A nanobody and its mutants against a DUF952 protein

The starting design was a nanobody that sat on a DUF952 domain-containing protein from a Chloroflexota bacterium, mainly through CDR3. Nothing was measured experimentally: all structures and binding effects were computational predictions. Numbering is sequential along each chain, not an antibody scheme.

Target sequence: MSRAPILHLTRAEAFRGLAEGEPLRPASLAAEGFIHCTATAEVLLAVANAFYREAPGEFLVLVIDPDRLAAPLKHEPPAPPPPAGHPLAGRLFPHIYGPLNRDAIVAVRAARRAPDGTFLAV

Starting nanobody: QVQLVESGGGVVQPGRSLRLSCAASGFTISSYTMGWYRQAPGKQRELVASIVGYSDRTNYADSVKGRFTISRDNSKNTMYLQMNSLKPEDTAVYYCATFAPWWSNEPSYWGQGTQVTVSS

A model of the two together, with the target as the first chain:
């Protein structure tokens, strides 16, 4: 069974500032040991509105083929756990335990936002 | 509202020690990944040490391994950086930072910074 792609939300400026072929190293990689991703656009949209609505600027959605990852991929509960009853409680999230190699990215999409920063589509 | 306040910076001679404190309010630090970052003049801010809230796992930059220790006291809601065997290249403004909960890929909150100067 082929694996579905996984999704990573990143600032457009940070992604476009990378040298050709340079892997992505979000701050969570050094600080936590892994990169946060989501399994679906539905969950990514929820994450974007929970954490990034107030963040200025353009965001990109990186569509990742897990079979092309150089680093290990694990599916783990969110940390810390969400409050009881939160819509995302109980879900497992893809975590990439190392730099994200560029050739694992099979598509790049712009996240669509309202003027107030609300994410409308990812 | 989340606030992070660093203290404990100062001027010291090489080989001496300092302990930095980061007092947090507005959230419980035991659940959150937190880190100490530093920025030397003319350089980019870099991660020095981190502690992963839910597991207490720690990480260190290679340049400080064996000399610096990150810790926290959950009863005081305070994170620490013990800096031993200080070198002139450790001179920087030191910042504490926290990641927003759950699935954040970057720090959401920063302290004001505290200056550490190591000179003879």
């Amino acid at each position: 069974m082929s694996r579905a792609p996984i999704l990573h939300l990143t600032r457009a400026e940070a992604f476009r500032g990378l040298a050709e072929g340079e892997p992505l190293r979000p701050a969570s990689l050094a600080a936590e040991g892994f990169i946060h991703c989501t399994a679906t656009a539905e969950v990514l949209l929820a994450v974007a509105n929970a954490f990034y609505r107030e963040a200025p600027g353009e965001f990109l959605v990186l569509v990742i083929d897990p079979d092309r990852l150089a680093a290990p991929l694990k599916h783990e509960p969110p940390a810390p756990p969400p409050p009881a009853g939160h819509p995302l409680a109980g879900r497992l999230f893809p975590h990439i335990y190392g730099p994200l190699n560029r050739d694992a990215i099979v598509a790049v999409r712009a996240a669509r936002r309202a003027p107030d920063g609300t994410f409308l589509a990812v | 509202q989340v606030q992070l306040v660093e203290s404990g910076g100062g001027v010291v001679q090489p080989g001496r020690s300092l302990r930095l404190s980061c007092a947090a309010s507005g959230f419980t630090i035991s659940s959150y990944t937190m880190g100490w970052y530093r920025q030397a003049p003319g350089k980019q801010r870099e991660l020095v040490a981190s502690i992963v809230g839910y597991s207490d796992r720690t990480n260190y930059a290679d340049s400080v391994k064996g000399r610096f220790t990150i810790s926290r006291d959950n009863s005081k809601n305070t994170m620490y950086l013990q800096m031993n065997s200080l070198k002139p290249e450790d001179t920087a403004v030191y910042y504490c930072a926290t990641f927003a909960p759950w699935w954040s890929n970057e720090p959401s909150y920063w302290g004001q910074g505290t200056q550490v100067t190591v000179s003879s």

The binder's Trp102 lay along the target's proline-rich loop, Trp103 among mostly hydrophobic side chains, and Asn105 in a hydrogen-bond network. Glu106 formed a salt bridge with target Arg11, while Ser50, Arg57 and Asn59 of CDR2 hydrogen-bonded to the target backbone at Ala31 and Glu32. Each nanobody mutant was made from, and compared with, the best design so far, called the template.

The mutant p.Ser50Val/p.Arg57Leu came out far behind in the prediction. Neither new side chain can donate a hydrogen bond, and the bonds to the target's Ala31 and Glu32 backbone disappeared, including that from unchanged Asn59. This edge probably needed polar partners.

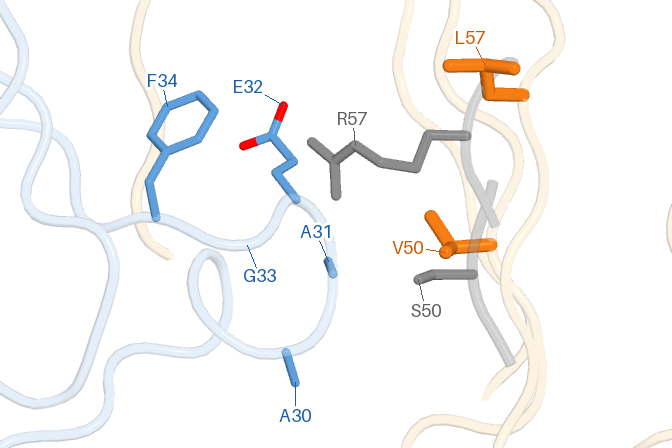
Replacements p.Ser50Val/p.Arg57Leu near target Ala31 and Glu32, with old side chains gray, new ones orange and target residues blue. Here and below, any dashes link polar atoms that lie close in one sampled model; a bond that most other predictions lack is treated as absent in the text.

The pair p.Tyr54Gly/p.Trp103Tyr was predicted to be advantageous and became the template. Gly54 gave up contact with target Ala79. Tyr103 left target Phe51, Pro78 and Leu88 for Cys37, Thr38, Leu44 and Tyr52, and hydrogen-bonded to the target's Leu9 backbone, a polar anchor that may have helped.

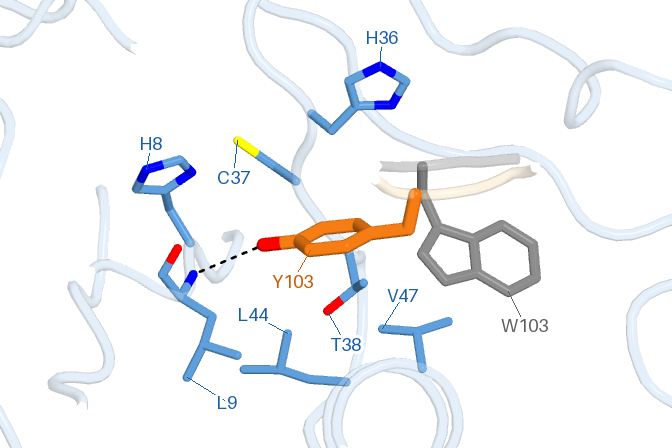
Replacement p.Trp103Tyr near target Leu9, Cys37 and Thr38.

With p.Trp102Val/p.Glu106Ser, predicted binding fell far behind. Valine could not span the indole's footprint, losing target His86 and Leu88, and Ser106 lost the salt bridge to target Arg11. Either loss could have been responsible.

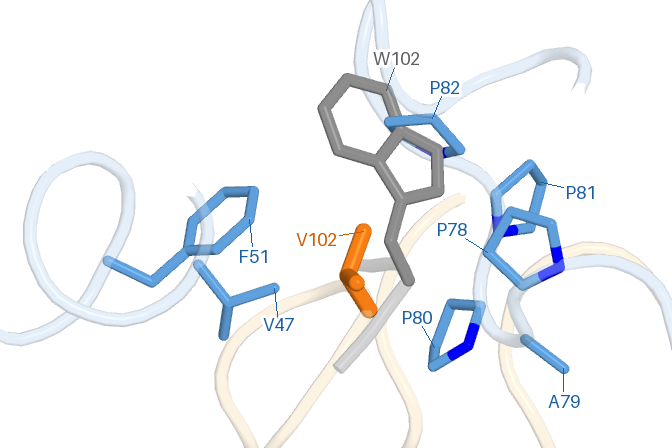
Replacement p.Trp102Val near target Phe51, Pro78 and Pro82.

The combination p.Ser50Ile/p.Trp102Tyr was predicted to be severely damaging. Tyr102 retained much of tryptophan's packing but lost target His86 and hydrogen bonds to His36 and Pro80. As with valine at 50, binder positions 50 and 59 both stopped bonding to target Ala31, suggesting that serine supported its neighbor.

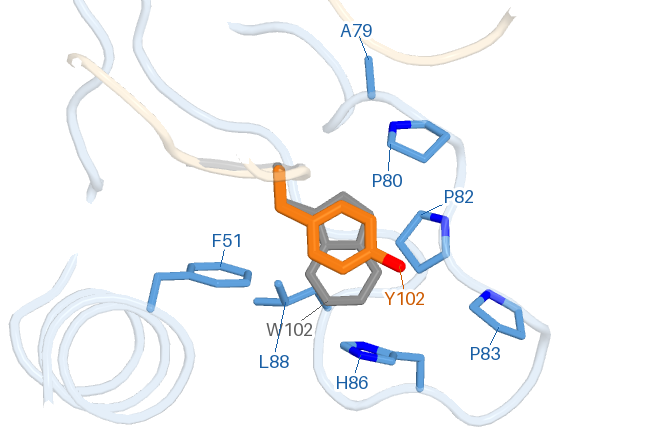
Replacement p.Trp102Tyr near target Phe51, Pro80 and His86.

Next, p.Tyr103Pro/p.Asn105Asp finished far behind in the prediction. Proline withdrew from tyrosine's pocket, and Asp105 lost hydrogen bonds to target Ser28, His36 and Tyr52. Binder Trp102 also lost its bonds to the proline-rich loop, perhaps because rigid proline distorted CDR3.

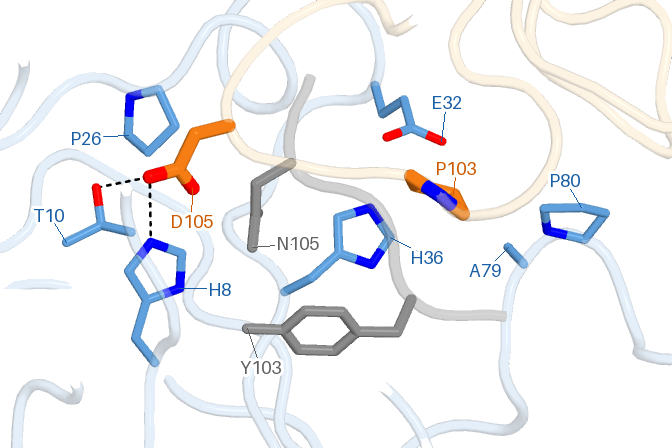
Replacements p.Tyr103Pro/p.Asn105Asp near target His8, His36 and Pro80.

The mutant p.Pro101Gly/p.Tyr103Glu came out ahead in the prediction and was carried forward. Gly101 only grazed target Phe51 and Pro80, where proline had rested. Glu103 traded tyrosine's pocket for hydrogen bonds to target His36, His95 and the Ala79 backbone. Histidines are good partners for a carboxylate, and glycine's flexibility may have let it reach them.

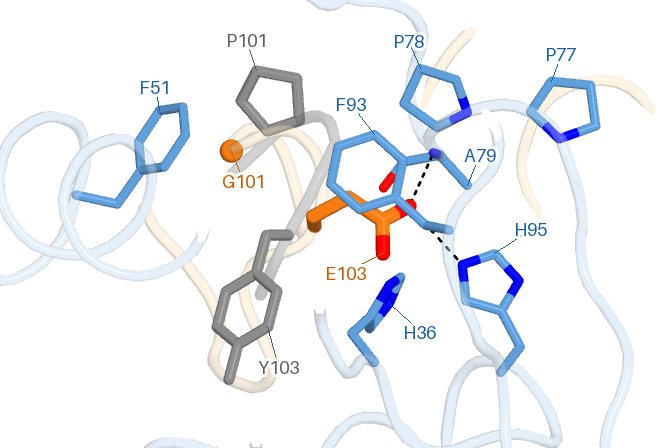
Replacements p.Pro101Gly/p.Tyr103Glu near target His36, Ala79 and His95.

On this template, p.Gly101Ala/p.Asn105Ser was predicted to be highly damaging. Ala101 settled against target Phe51, but Ser105 kept only its main-chain hydrogen bonds. It was apparently too short to reproduce asparagine's contacts with target His8, Pro26 and His36.

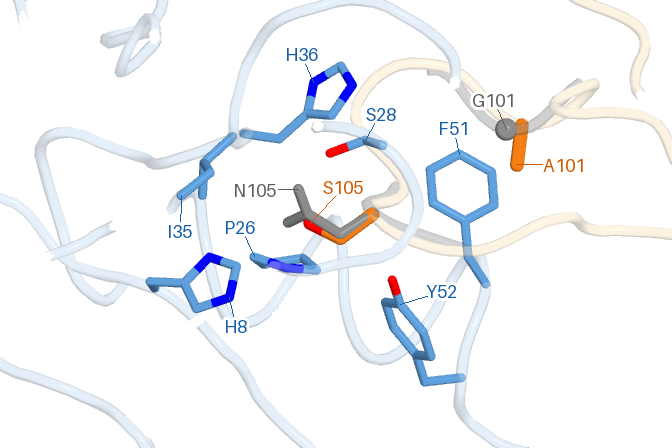
Replacements p.Gly101Ala/p.Asn105Ser near target His8, Ser28 and Phe51.

The prediction put p.Thr33Ile/p.Glu106Asp far behind. Ile33 exchanged contact with target Ala31 for Pro80. Asp106 kept the negative charge yet lost the salt bridge to target Arg11, suggesting that glutamate's extra methylene supplied necessary reach.

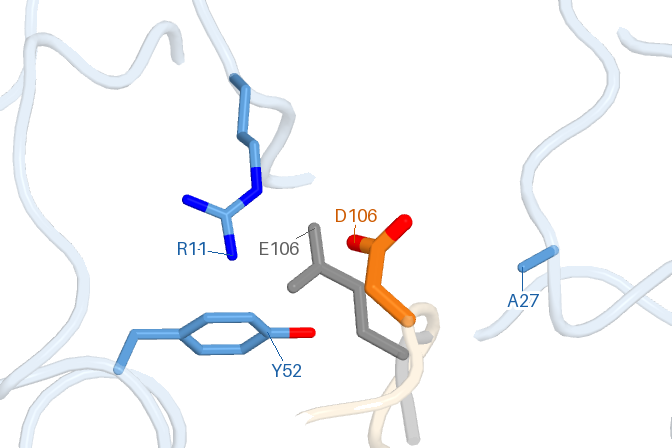
Replacement p.Glu106Asp near target Arg11, Ala27 and Tyr52.

The pair p.Arg57Lys/p.Glu103Tyr was predicted to be damaging. Lysine, though still positive, did not keep arginine's bond to the target's Glu32 backbone. Tyr103 returned to the pocket by target Cys37 and Thr38, giving up His95 and Ala79. A residue from an earlier template need not suit a later one.

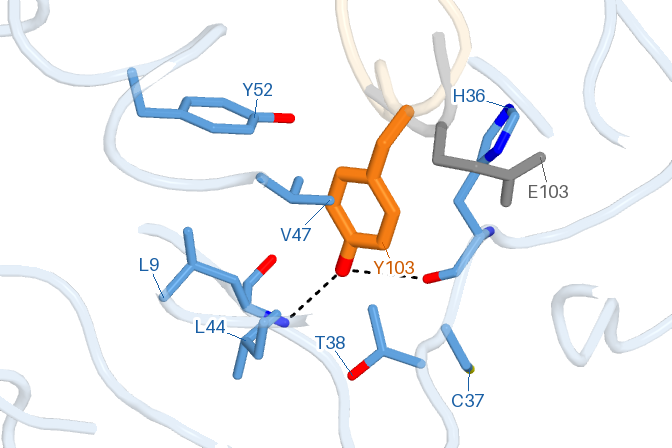
Replacement p.Glu103Tyr near target Leu9, His36 and Cys37.

For p.Asn105Asp/p.Glu106Thr, the predicted damage was large. Aspartate lacks asparagine's amide donor, which plausibly explained the lost bonds to target His8 and the His36 backbone. Neutral Thr106 could not maintain the salt bridge to target Arg11.

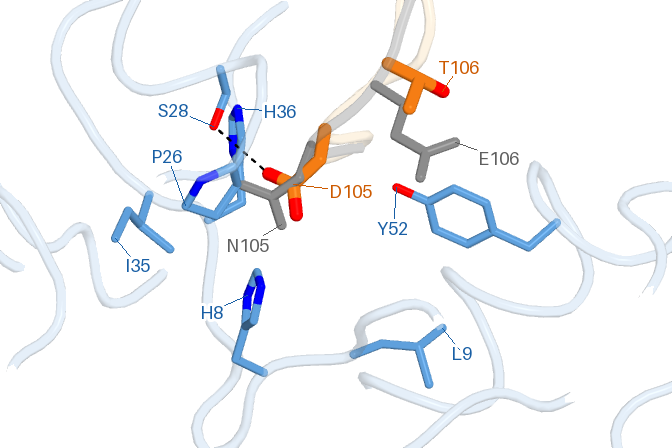
Replacements p.Asn105Asp/p.Glu106Thr near target His8, His36 and Tyr52.

The mutant p.Phe99Leu/p.Gly101Leu came out behind in the prediction. Leu99 covered less of the target helix than the aromatic ring had, losing Ala27 and Ala31. Leu101 pressed against target Phe51 while binder Ser104 lost that contact, so the added bulk may have displaced the loop.

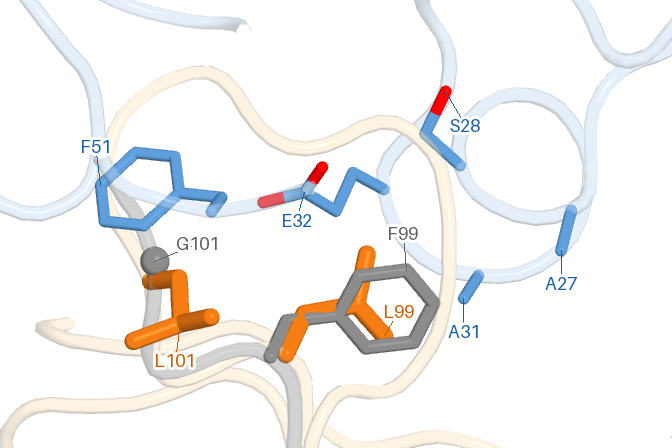
Replacements p.Phe99Leu/p.Gly101Leu near target Ala27, Ala31 and Phe51.

Severe damage was predicted for p.Glu103Phe/p.Ser104Gly. Phe103 found hydrophobic partners in target Val47 and Phe51 but made none of glutamate's hydrogen bonds. Gly104 lost serine's bonds to target His36 and Tyr52, and the binder's Glu106 salt bridge also broke.

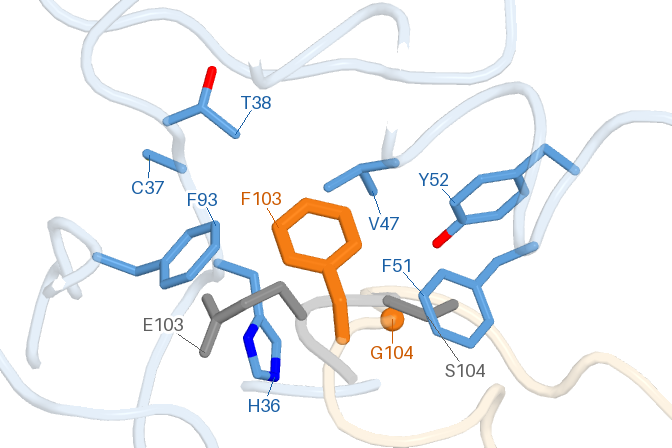
Replacements p.Glu103Phe/p.Ser104Gly near target His36, Val47 and Tyr52.

The combination p.Gly101Leu/p.Glu103Gly landed far behind in the prediction. Leu101 again met target Phe51, but Gly103 only skimmed the surface. The extra packing seemingly could not offset the lost bonds to target His36, His95 and Ala79.

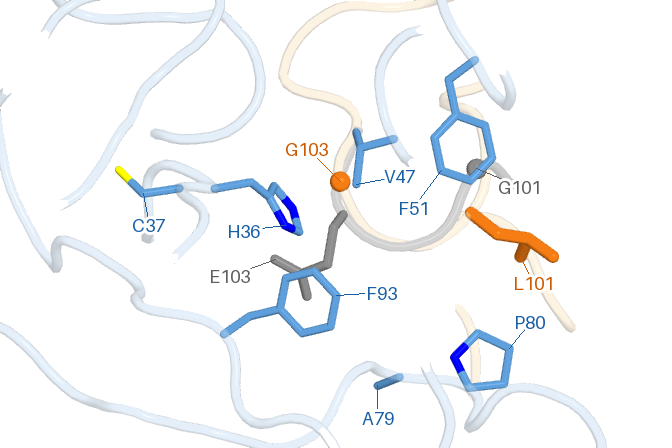
Replacements p.Gly101Leu/p.Glu103Gly near target His36, Phe51 and Ala79.

Then p.Arg57Tyr/p.Glu103Phe was predicted to be very damaging. Tyr57 had no lasting contact in place of the bond to target Glu32, and Phe103 left the histidines to lie against target Thr38, Val47, Phe51 and Phe93. Aromatic bulk appeared a poor substitute for these hydrogen bonds.

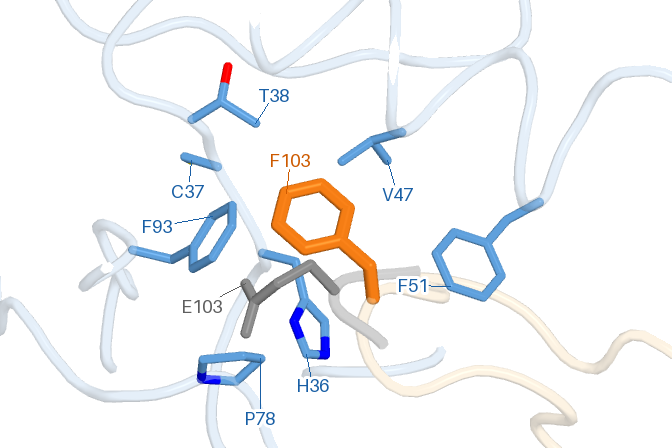
Replacement p.Glu103Phe near target Thr38, Val47 and Phe93.

The mutant p.Tyr32Arg/p.Asn105Leu came out ahead in the prediction and became the template. Binder Arg32 only brushed target Pro80, where tyrosine had packed. Leu105 surrendered asparagine's network, except for a main-chain bond to target Tyr52, and nestled against target Leu9 and Tyr52. Binder Thr33 regained its bond to target Glu32. Hydrophobic burial may have compensated, though the contacts did not fully explain the gain.

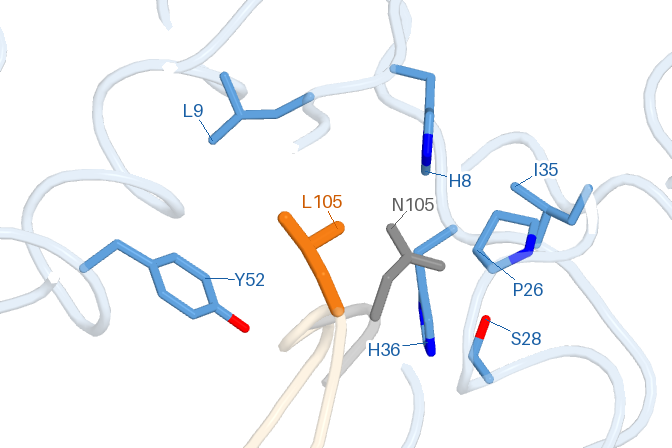
Replacement p.Asn105Leu near target His8, Leu9 and Tyr52.

With p.Gly54Leu/p.Ser108Leu, the design fell far behind in the prediction. The leucines turned glancing contacts with target Pro81 and Tyr52, respectively, into closer packing, with no evident loss elsewhere. The contacts left this result unexplained.

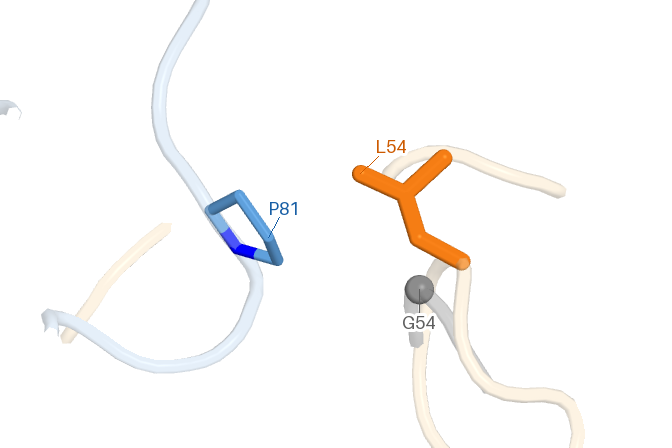
Replacement p.Gly54Leu near target Pro81.

The pair p.Gly101Ile/p.Trp102Val was predicted to be strongly damaging. Ile101 added bulk without firm contact. Val102 kept target Pro82, His86 and Leu88 but lost Val47 and Phe51, probably being too small to bridge the target's loop and helix.

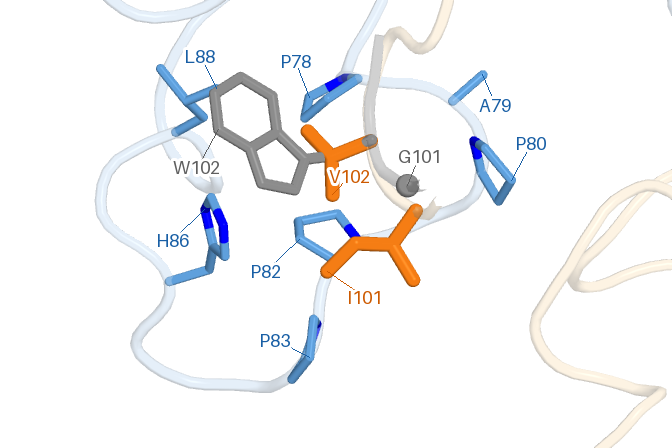
Replacements p.Gly101Ile/p.Trp102Val near target Pro82, His86 and Leu88.

The best design overall carried p.Tyr32Arg/p.Tyr54Gly/p.Pro101Gly/p.Trp103Glu/p.Asn105Leu. It came out far ahead of the start in the prediction, with a confidently modelled interface.

Final nanobody: QVQLVESGGGVVQPGRSLRLSCAASGFTISSRTMGWYRQAPGKQRELVASIVGGSDRTNYADSVKGRFTISRDNSKNTMYLQMNSLKPEDTAVYYCATFAGWESLEPSYWGQGTQVTVSS

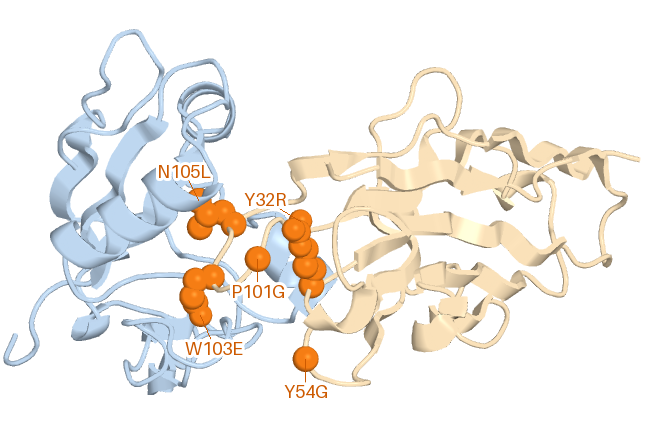
The final complex, with the target pale blue, the binder pale orange and side chains that differ from the start as orange spheres.

Because replacements always came in pairs, preferences at single positions remained inferences. The predictions favored an interface carried by binder positions 102 to 106: a broad tryptophan at 102 between the target's helix and proline-rich loop, glutamate at 103 for target His36 and His95, serine at 104, leucine at 105 for target Leu9 and Tyr52, and glutamate at 106 to reach target Arg11. Around target Ala31 and Glu32, they favored the binder's aromatic Phe99 and hydrogen-bonding Thr33, Ser50, Arg57 and Asn59. They disfavored mutants that enlarged Gly54 or Gly101, shrank Trp102, shortened Glu106, replaced Arg57 or Glu103, put aspartate or serine at 105, or made position 50 hydrophobic.